A binder for this putative ovule protein from asterids faces two kinds of chemistry in one site. The target's helices display leucines, alanines and a tyrosine, while charged side chains and polar loop backbone lie close by. Covering the greasy surface risks stripping water from those polar groups, which is costly unless they find new partners.

The target sequence is: MDMHIHLSYCTPSGFRLLAANYLETREHKLFKQIEELIETAMVTPAEVAEQLLKEDEVDVSLNGLISFLHVKIKEKEEAKSKKVEATELETNQKKGSDEKGIEENLEEKKITK

The starting design, an 87-residue minibinder, is: NEIIKELAAAPFATIKKLIKEAKAAAKNGGKPEDVIKEVQEILEKYYKTLKKLLKENADDEENKEILEILLATFPATEKLLKKIAKN

Predicted structure:
């Protein structure tokens, strides 16, 4: 059971612990930016540690982590868009039947989201 | 809590330096296996220590979280060692 039994995403405080441990750095101007990205990126402590291990220099390691977090966030946005696009294709109808439900349709569909 | 952070911090800084040494050995056609084995021994010792501390600190939520985060990073270190060994 060395893989852990529950899903755990890295937190901002977890990141600070890893930076102190792997980079011997407790304060850095990039920390605030990384903490904000980590709340959105949904990455594990292992993934963060892997990024911090790649480079020796603090600035390089932290910028590499920022790039990694942006990639993860973008991948989630692309996966969400692709899922929405596939759903529209499945309905494959009525996209051209706009002659009737003009006004009320727009308001109703915004609300039921 | 400060004490737990200090106890846990040293091993990963040492491991990072040894990984740098292993990468240099692999690049120059040396024997990264000896350094990798040293890292694995350090990891195993600290894994046992962290698990013992986790058991001793089960009622302290802050210390428990710190120890769990540190334990969760072991797979990443092992993955990196495997990459260096395959070079």
């Amino acid at each position: 059971m060395d893989m852990h039994i529950h899903l755990s995403y890295c937190t901002p405080s977890g990141f600070r612990l890893l930076a102190a441990n792997y980079l011997e750095t407790r304060e850095h101007k990039l920390f605030k930016q990384i903490e904000e990205l980590i709340e959105t990126a949904m990455v594990t402590p292992a993934e963060v540690a892997e990024q911090l291990l790649k480079e020796d220099e603090v600035d390089v390691s932290l910028n590499g982590l920022i790039s990694f977090l942006h990639v993860k966030i973008k991948e989630k946005e692309e996966a969400k868009s692709k899922k929405v696009e596939a759903t529209e294709l499945e309905t494959n109808q009525k996209k051209g039947s706009d002659e009737k439900g003009i006004e009320e349709n727009l308001e109703e569909k915004k609300i039921t989201k | 809590n400060e004490i737990i952070k200090e106890l846990a911090a040293a091993p990963f800084a040492t491991i990072k330096k040894l990984i740098k040494e292993a990468k240099a050995a692999a690049k120059n056609g040396g024997k990264p296996e000896d350094v990798i084995k040293e890292v694995q021994e350090i990891l195993e010792k600290y894994y046992k220590t962290l698990k013992k501390l986790l058991k001793e600190n089960a009622d302290d939520e802050e210390n428990k979280e710190i120890l769990e985060i540190l334990l969760a990073t072991f797979p990443a270190t092992e993955k990196l060692l495997k990459k260096i060994a395959k070079n």

All structures and binding effects described here are predicted, not measured.

The binder initially meets the target with helices 2 and 4. Each round mutates the working design, meaning the best binder so far, and mutations carry forward only when the variant ranks better.

## Round 1: positions 16 and 83

Changing K to M at both positions 16 and 83 leaves predicted affinity about the same. On helix 2, binder K16 hydrogen bonds to the backbone of target Y22, L52 and E55. Methionine gives up those bonds and rests against target Y22 and L53, while position 83 loses only a glancing touch with target E50. The binder shifts, breaking its K20 salt bridge to target D56 and linking its E65 to target T11. These gains and losses may roughly cancel.

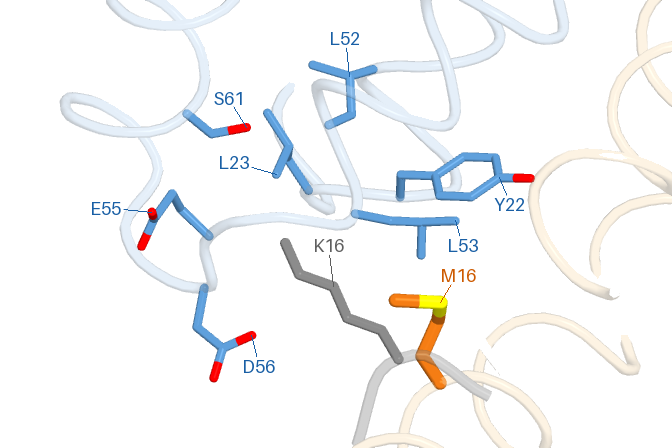
K to M at position 16 near target Y22, L52, L53 and E55, with the old side chain gray, the new one orange and target residues blue. In every panel, a dashed line is a polar contact in that particular model; the text counts only contacts that most of the models share.

## Round 2: position 19

I to V at position 19 ranks worse. This helix 2 isoleucine only grazes target L53, yet with one carbon fewer the binder has no reliable predicted placement. So light a contact does not explain the loss.

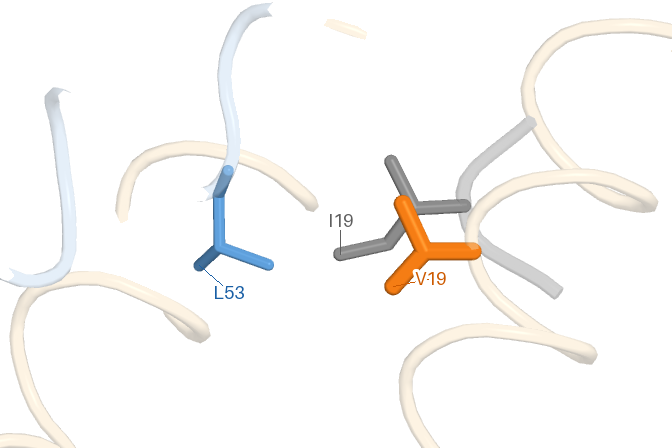
I to V at position 19, beside target L53.

## Round 3: positions 12 and 80

F to Y at position 12, with L to P at position 80, is disfavored by the calculation. Binder F12 lies against target N21 and Y22, and binder L80 against target L53, but the variant's binding mode is uncertain. Proline may disrupt helix 4, or the tyrosine hydroxyl may fit poorly.

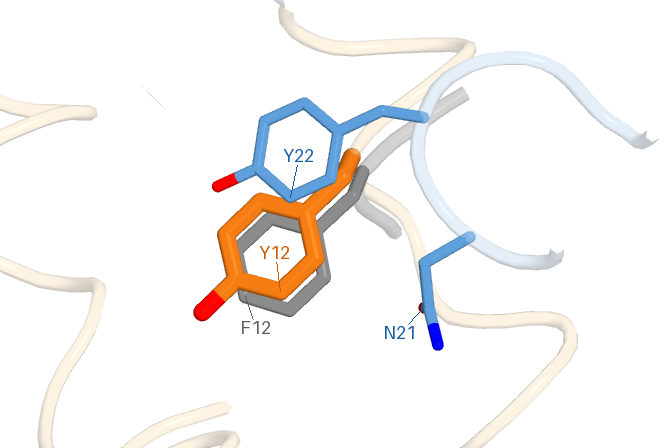
F to Y at position 12, with target N21 and Y22.

## Round 4: position 65

E to D at position 65 has an essentially neutral predicted effect. The shorter acid on helix 4 trades a faint touch on target T11 for a hydrogen bond to target H6. Binder A72 and A76 lose contact with target P45 and A46, respectively, perhaps offsetting that gain.

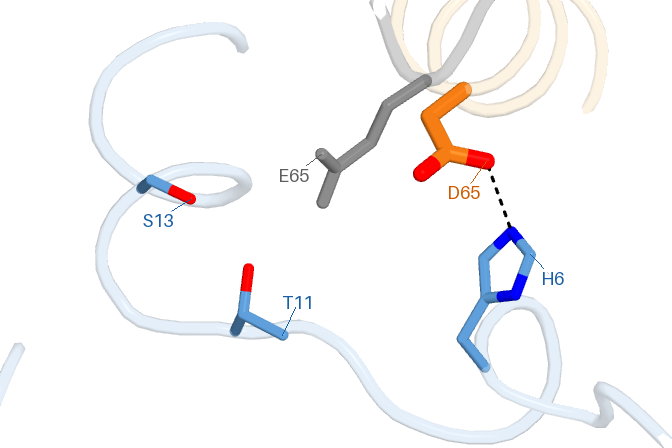
E to D at position 65, near target H6, T11 and S13.

## Round 5: positions 12 and 79

With F to S at position 12 and K to E at position 79, predicted affinity decreases. No dependable complex emerges, and either mutation could be responsible. Serine offers target N21 and Y22 far less surface than phenylalanine, and glutamate replaces a salt-bridge partner of target E50 with a like charge.

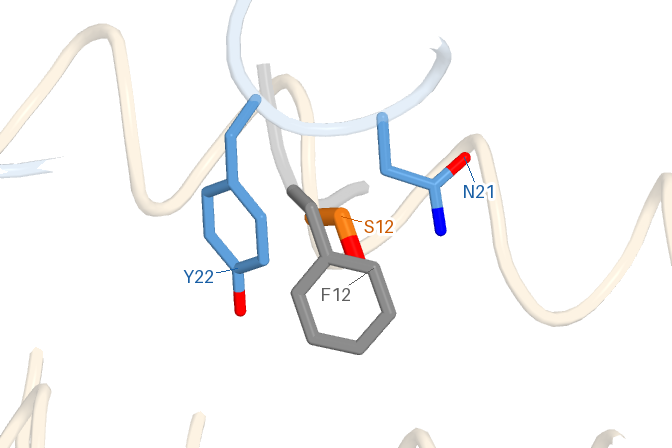
F to S at position 12, beside target N21 and Y22.

## Round 6: positions 46, 71 and 80

Y to I at position 46, L to I at position 71 and L to V at position 80 together rank better, and all three enter the working design. Positions 46 (helix 3) and 71 (helix 4) have no lasting target contact before or after, so any effect may come through the binder's own packing. Binder V80 keeps the contact with target L53, and binder L70 now reaches target N21. No single mutation can take the credit.

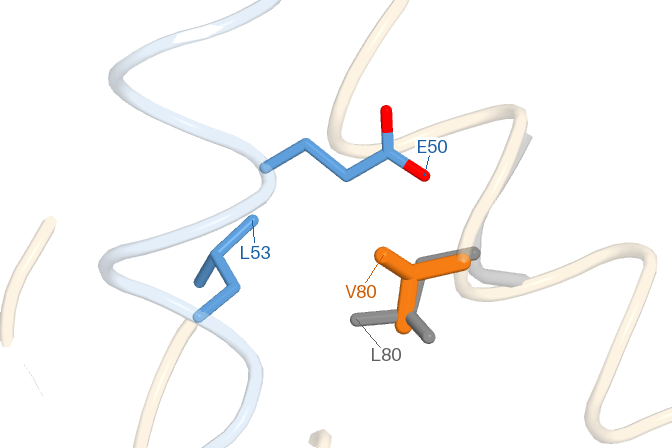
L to V at position 80, near target E50 and L53.

## Round 7: positions 12, 16 and 72

The variant with F to L at position 12, K to M at position 16 and A to G at position 72 is expected to be a weaker binder. In a shifted complex, binder L12 touches target L17 and L18 as well as N21 and Y22, and binder G72 forms a backbone hydrogen bond with target A46. However, methionine drops the bonds to the target's L52 and E55 backbone, and binder A13 and K20 leave target E24 and D56. Loosening helix 2 from these loops may outweigh the new packing.

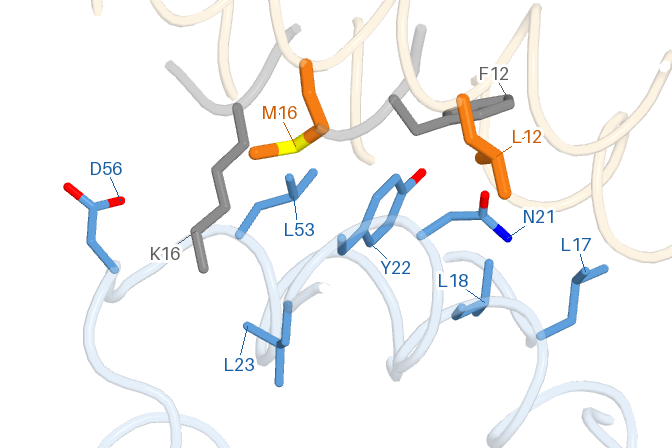
K to M at position 16 and F to L at position 12, among target L17, L18, N21, Y22 and L53.

## Round 8: positions 65, 70 and 83

Combining E to K at position 65, L to I at position 70 and K to R at position 83 has a negative predicted effect. All three sit on helix 4. Binder I70 keeps target L17 but loses N21, and arginine fails to keep the salt bridge that K83 makes with target E50 in the working design. Either loss could matter, while position 65 holds no steady contact with either charge.

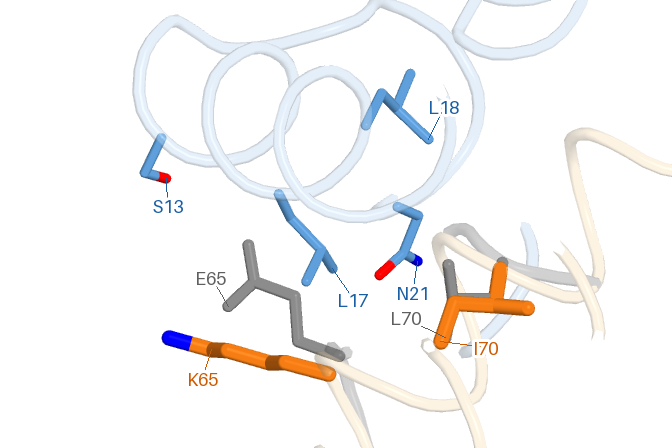
L to I at position 70 and E to K at position 65, with target S13, L17, L18 and N21.

## Round 9: positions 12 and 65

F to R at position 12, paired with E to I at position 65, ranks far worse. The binder can no longer be placed with confidence. Since its E65 has no regular target partner, the likelier cause is a charged arginine where a nonpolar ring meets target N21 and Y22.

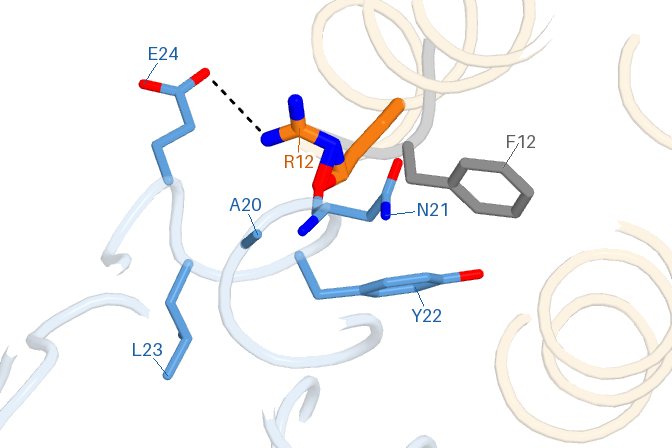
F to R at position 12, near target N21, Y22 and E24.

## Round 10: positions 6, 16 and 23

E to K at position 6, K to M at position 16 and K to A at position 23 are jointly disfavored by the calculation. Position 6, on helix 1, stays off the interface. Binder M16 again contacts target Y22 and L53 without the lysine's hydrogen bonds, and alanine removes those from binder K23 to the backbone of target L53 and K54. Losing both helix 2 lysines may cost more than methionine's packing repays.

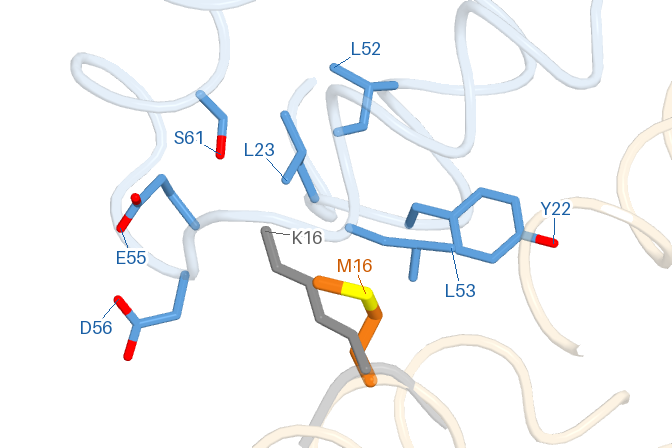
K to M at position 16, with target Y22, L52, L53 and E55.

## Round 11: position 16

On changing K to E at position 16, predicted affinity decreases sharply. The variant has no convincing bound arrangement. Lysine donates hydrogen bonds to the backbone of target L52 and E55, where a helix gives way to an acidic loop. Glutamate cannot donate them and is probably repelled by target E55 and D56, a penalty that neutral methionine would escape.

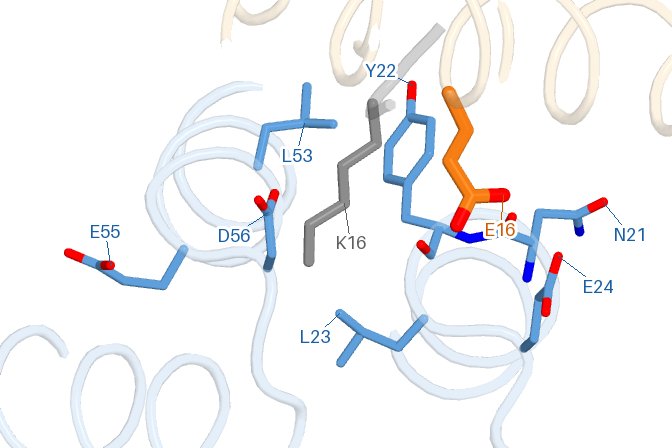
K to E at position 16, among target Y22, L53, E55 and D56.

## Round 12: position 72

A to G at position 72, now alone, ranks about level with the working design. Alanine only skims target P45 and A46, and glycine still brushes A46. Binder I69 picks up target P45, while binder A9 loses a backbone hydrogen bond to target N21. The methyl group appears to contribute little.

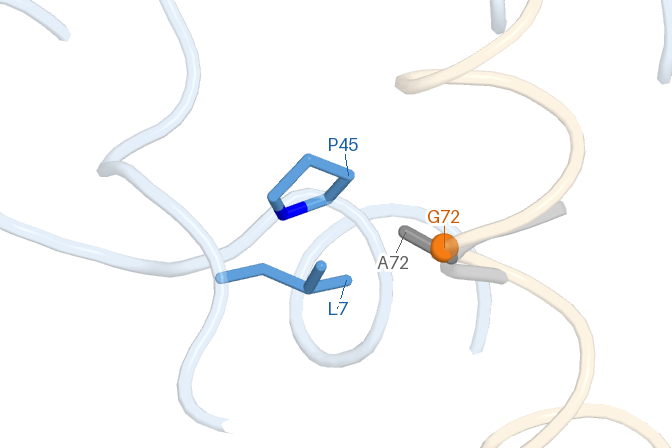
A to G at position 72, near target L7 and P45.

## Round 13: positions 16 and 73

K to M at position 16 plus T to A at position 73 leaves predicted affinity roughly unchanged. On helix 4, binder T73 nestles among target L18, Y22, P45 and A49 and hydrogen bonds to Y22, whereas alanine keeps only P45. Methionine again exchanges backbone bonds for contact with target Y22. The contacts do not explain why so much loss is tolerated.

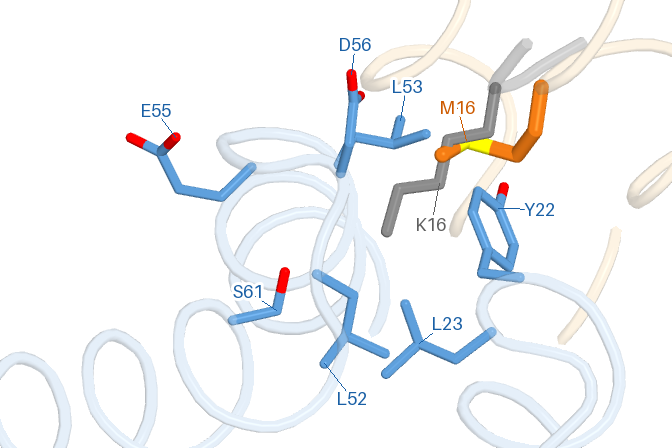
K to M at position 16, beside target Y22, L53 and D56.

## Round 14: positions 8 and 80

A to K at position 8, with V to E at position 80, is favored by the calculation, and both join the working design. On helix 1, position 8 goes from a faint touch on target N21 to no stable contact. Binder E80 gives up valine's packing against target L53 and sits near the like charge of target E50. The binder shifts, moving its I69 off target L18 and onto P45, but these contacts offer no clear reason for the gain.

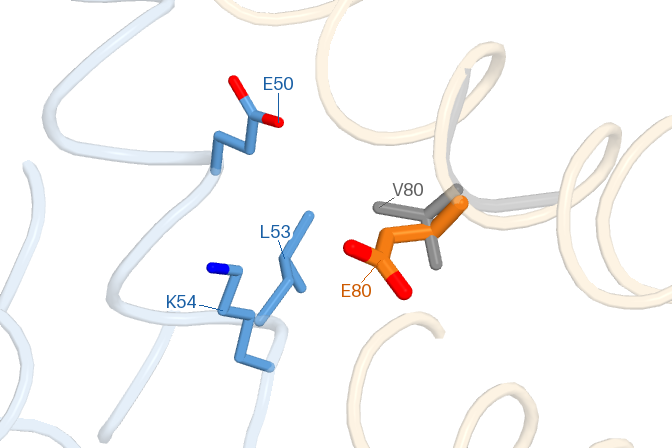
V to E at position 80 near target E50, L53 and K54, with the old binder overlaid on the new pose.

## Round 15: positions 8 and 12

With K to E at position 8 and F to N at position 12, the design is expected to be a much weaker binder. Its position on the target becomes uncertain. Binder K8 has no steady contact to lose, so suspicion falls on the small, polar asparagine replacing the ring against target N21 and Y22.

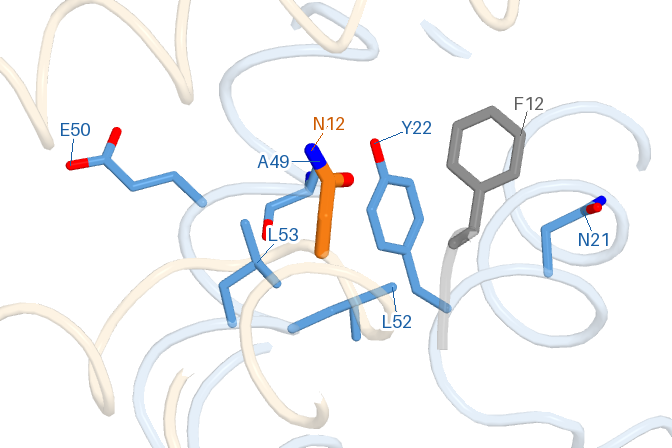
F to N at position 12 near target N21 and Y22, with the variant overlaid on the earlier design's pose.

## Round 16: positions 23, 68 and 70

K to R at position 23, E to L at position 68 and L to R at position 70 have a strongly negative predicted effect. No trustworthy complex results. Binder L70 covers target L17 and N21, and burying a charge there is a plausible cause. Disturbing the bond from binder K23 to the target's K54 backbone could also contribute, as could replacing binder E68, though it has no steady target contact.

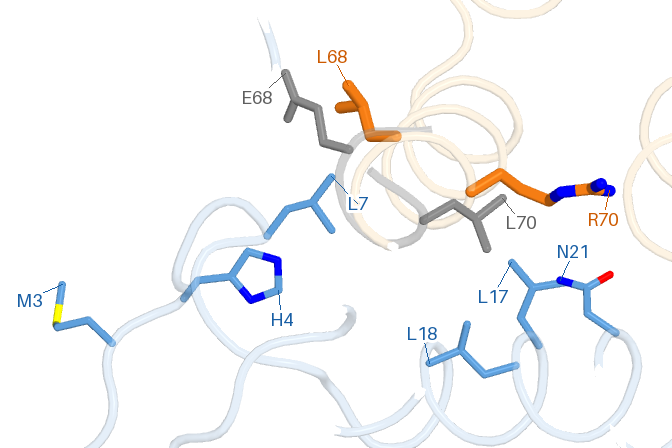
L to R at position 70 and E to L at position 68, with target L7, L17, L18 and N21.

## Round 17: positions 16 and 79

K to D at position 16, together with K to R at position 79, ranks far worse. The prediction settles on no reliable binding mode. Binder K16 by now bonds to target S61 as well as the L52 and E55 backbone. Arginine could in principle preserve the salt bridge from position 79 to target E50, so the aspartate is the likelier problem, echoing round 11.

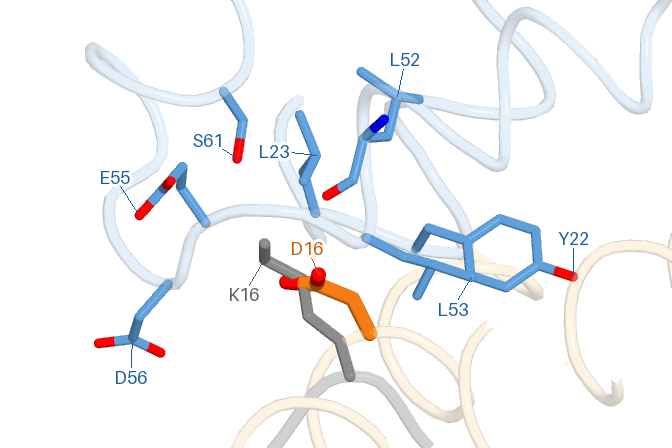
K to D at position 16 near target L52, E55, D56 and S61, with the variant overlaid on the earlier design's pose.

## Round 18: position 12

With F to L at position 12 alone, predicted affinity increases, and the working design keeps the leucine. It contacts target N21 and Y22 as phenylalanine does, and binder A10, in the neighboring loop, now meets target E24. A smaller but still hydrophobic side chain may let this region seat better. The same mutation is part of the disfavored trio in round 7, so companions and background matter.

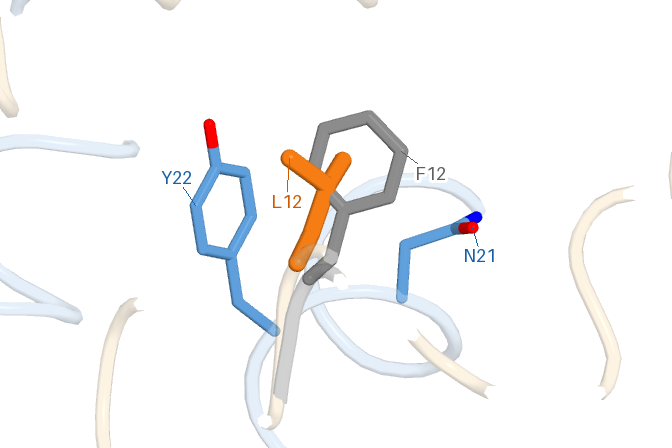
F to L at position 12, with target N21 and Y22.

## Round 19: position 15

I to E at position 15 is strongly disfavored by the calculation. Binder I15 has no persistent target contact, yet the variant cannot be reliably placed. One possibility is that this helix 2 isoleucine supports the binder's hydrophobic core, where a charge would be disruptive.

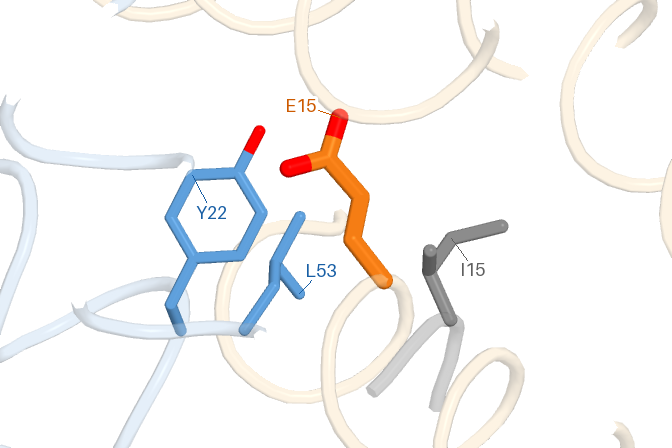
I to E at position 15, with target Y22 and L53 and the variant overlaid on the earlier design's pose.

## The final design

The best design overall comes from round 18: NEIIKELKAAPLATIKKLIKEAKAAAKNGGKPEDVIKEVQEILEKIYKTLKKLLKENADDEENKEILEILIATFPATEKELKKIAKN

It carries A to K at position 8, F to L at position 12, Y to I at position 46, L to I at position 71 and L to E at position 80. It ranks far better than the start, and its interface is predicted with confidence.

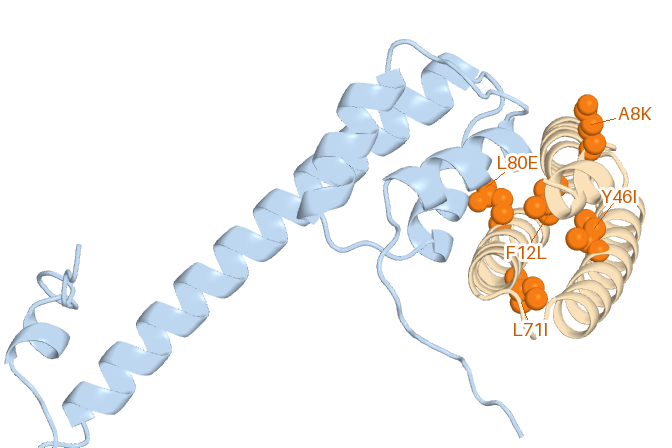
The whole final complex, with the target pale blue, the binder pale orange and side chains that differ from the start as orange spheres.

## What this target wants

On binder helix 2, the predictions favor a hydrophobic residue at position 12 against target N21 and Y22, with leucine ahead of phenylalanine. Lysine suits position 16, donating hydrogen bonds beside the acidic loop, and methionine there is sometimes tolerated but never part of an improvement. Binder K20 and K23 add polar links to target D56 and K54, and isoleucine is preferred to valine at position 19, beside target L53.

On helix 4, the favored design lays nonpolar I66, I69 and L70 over target L17 and pairs its K79 and K83 with target E50. Small side chains at binder positions 73 and 76 fill the space around target A49, although the threonine at 73 appears replaceable.

The calculations argue most clearly against acids at binder positions 15 and 16. Polar or charged residues at 12, arginine at 70, glutamate at 79 and proline at 80 also look risky, though each appears only alongside other mutations.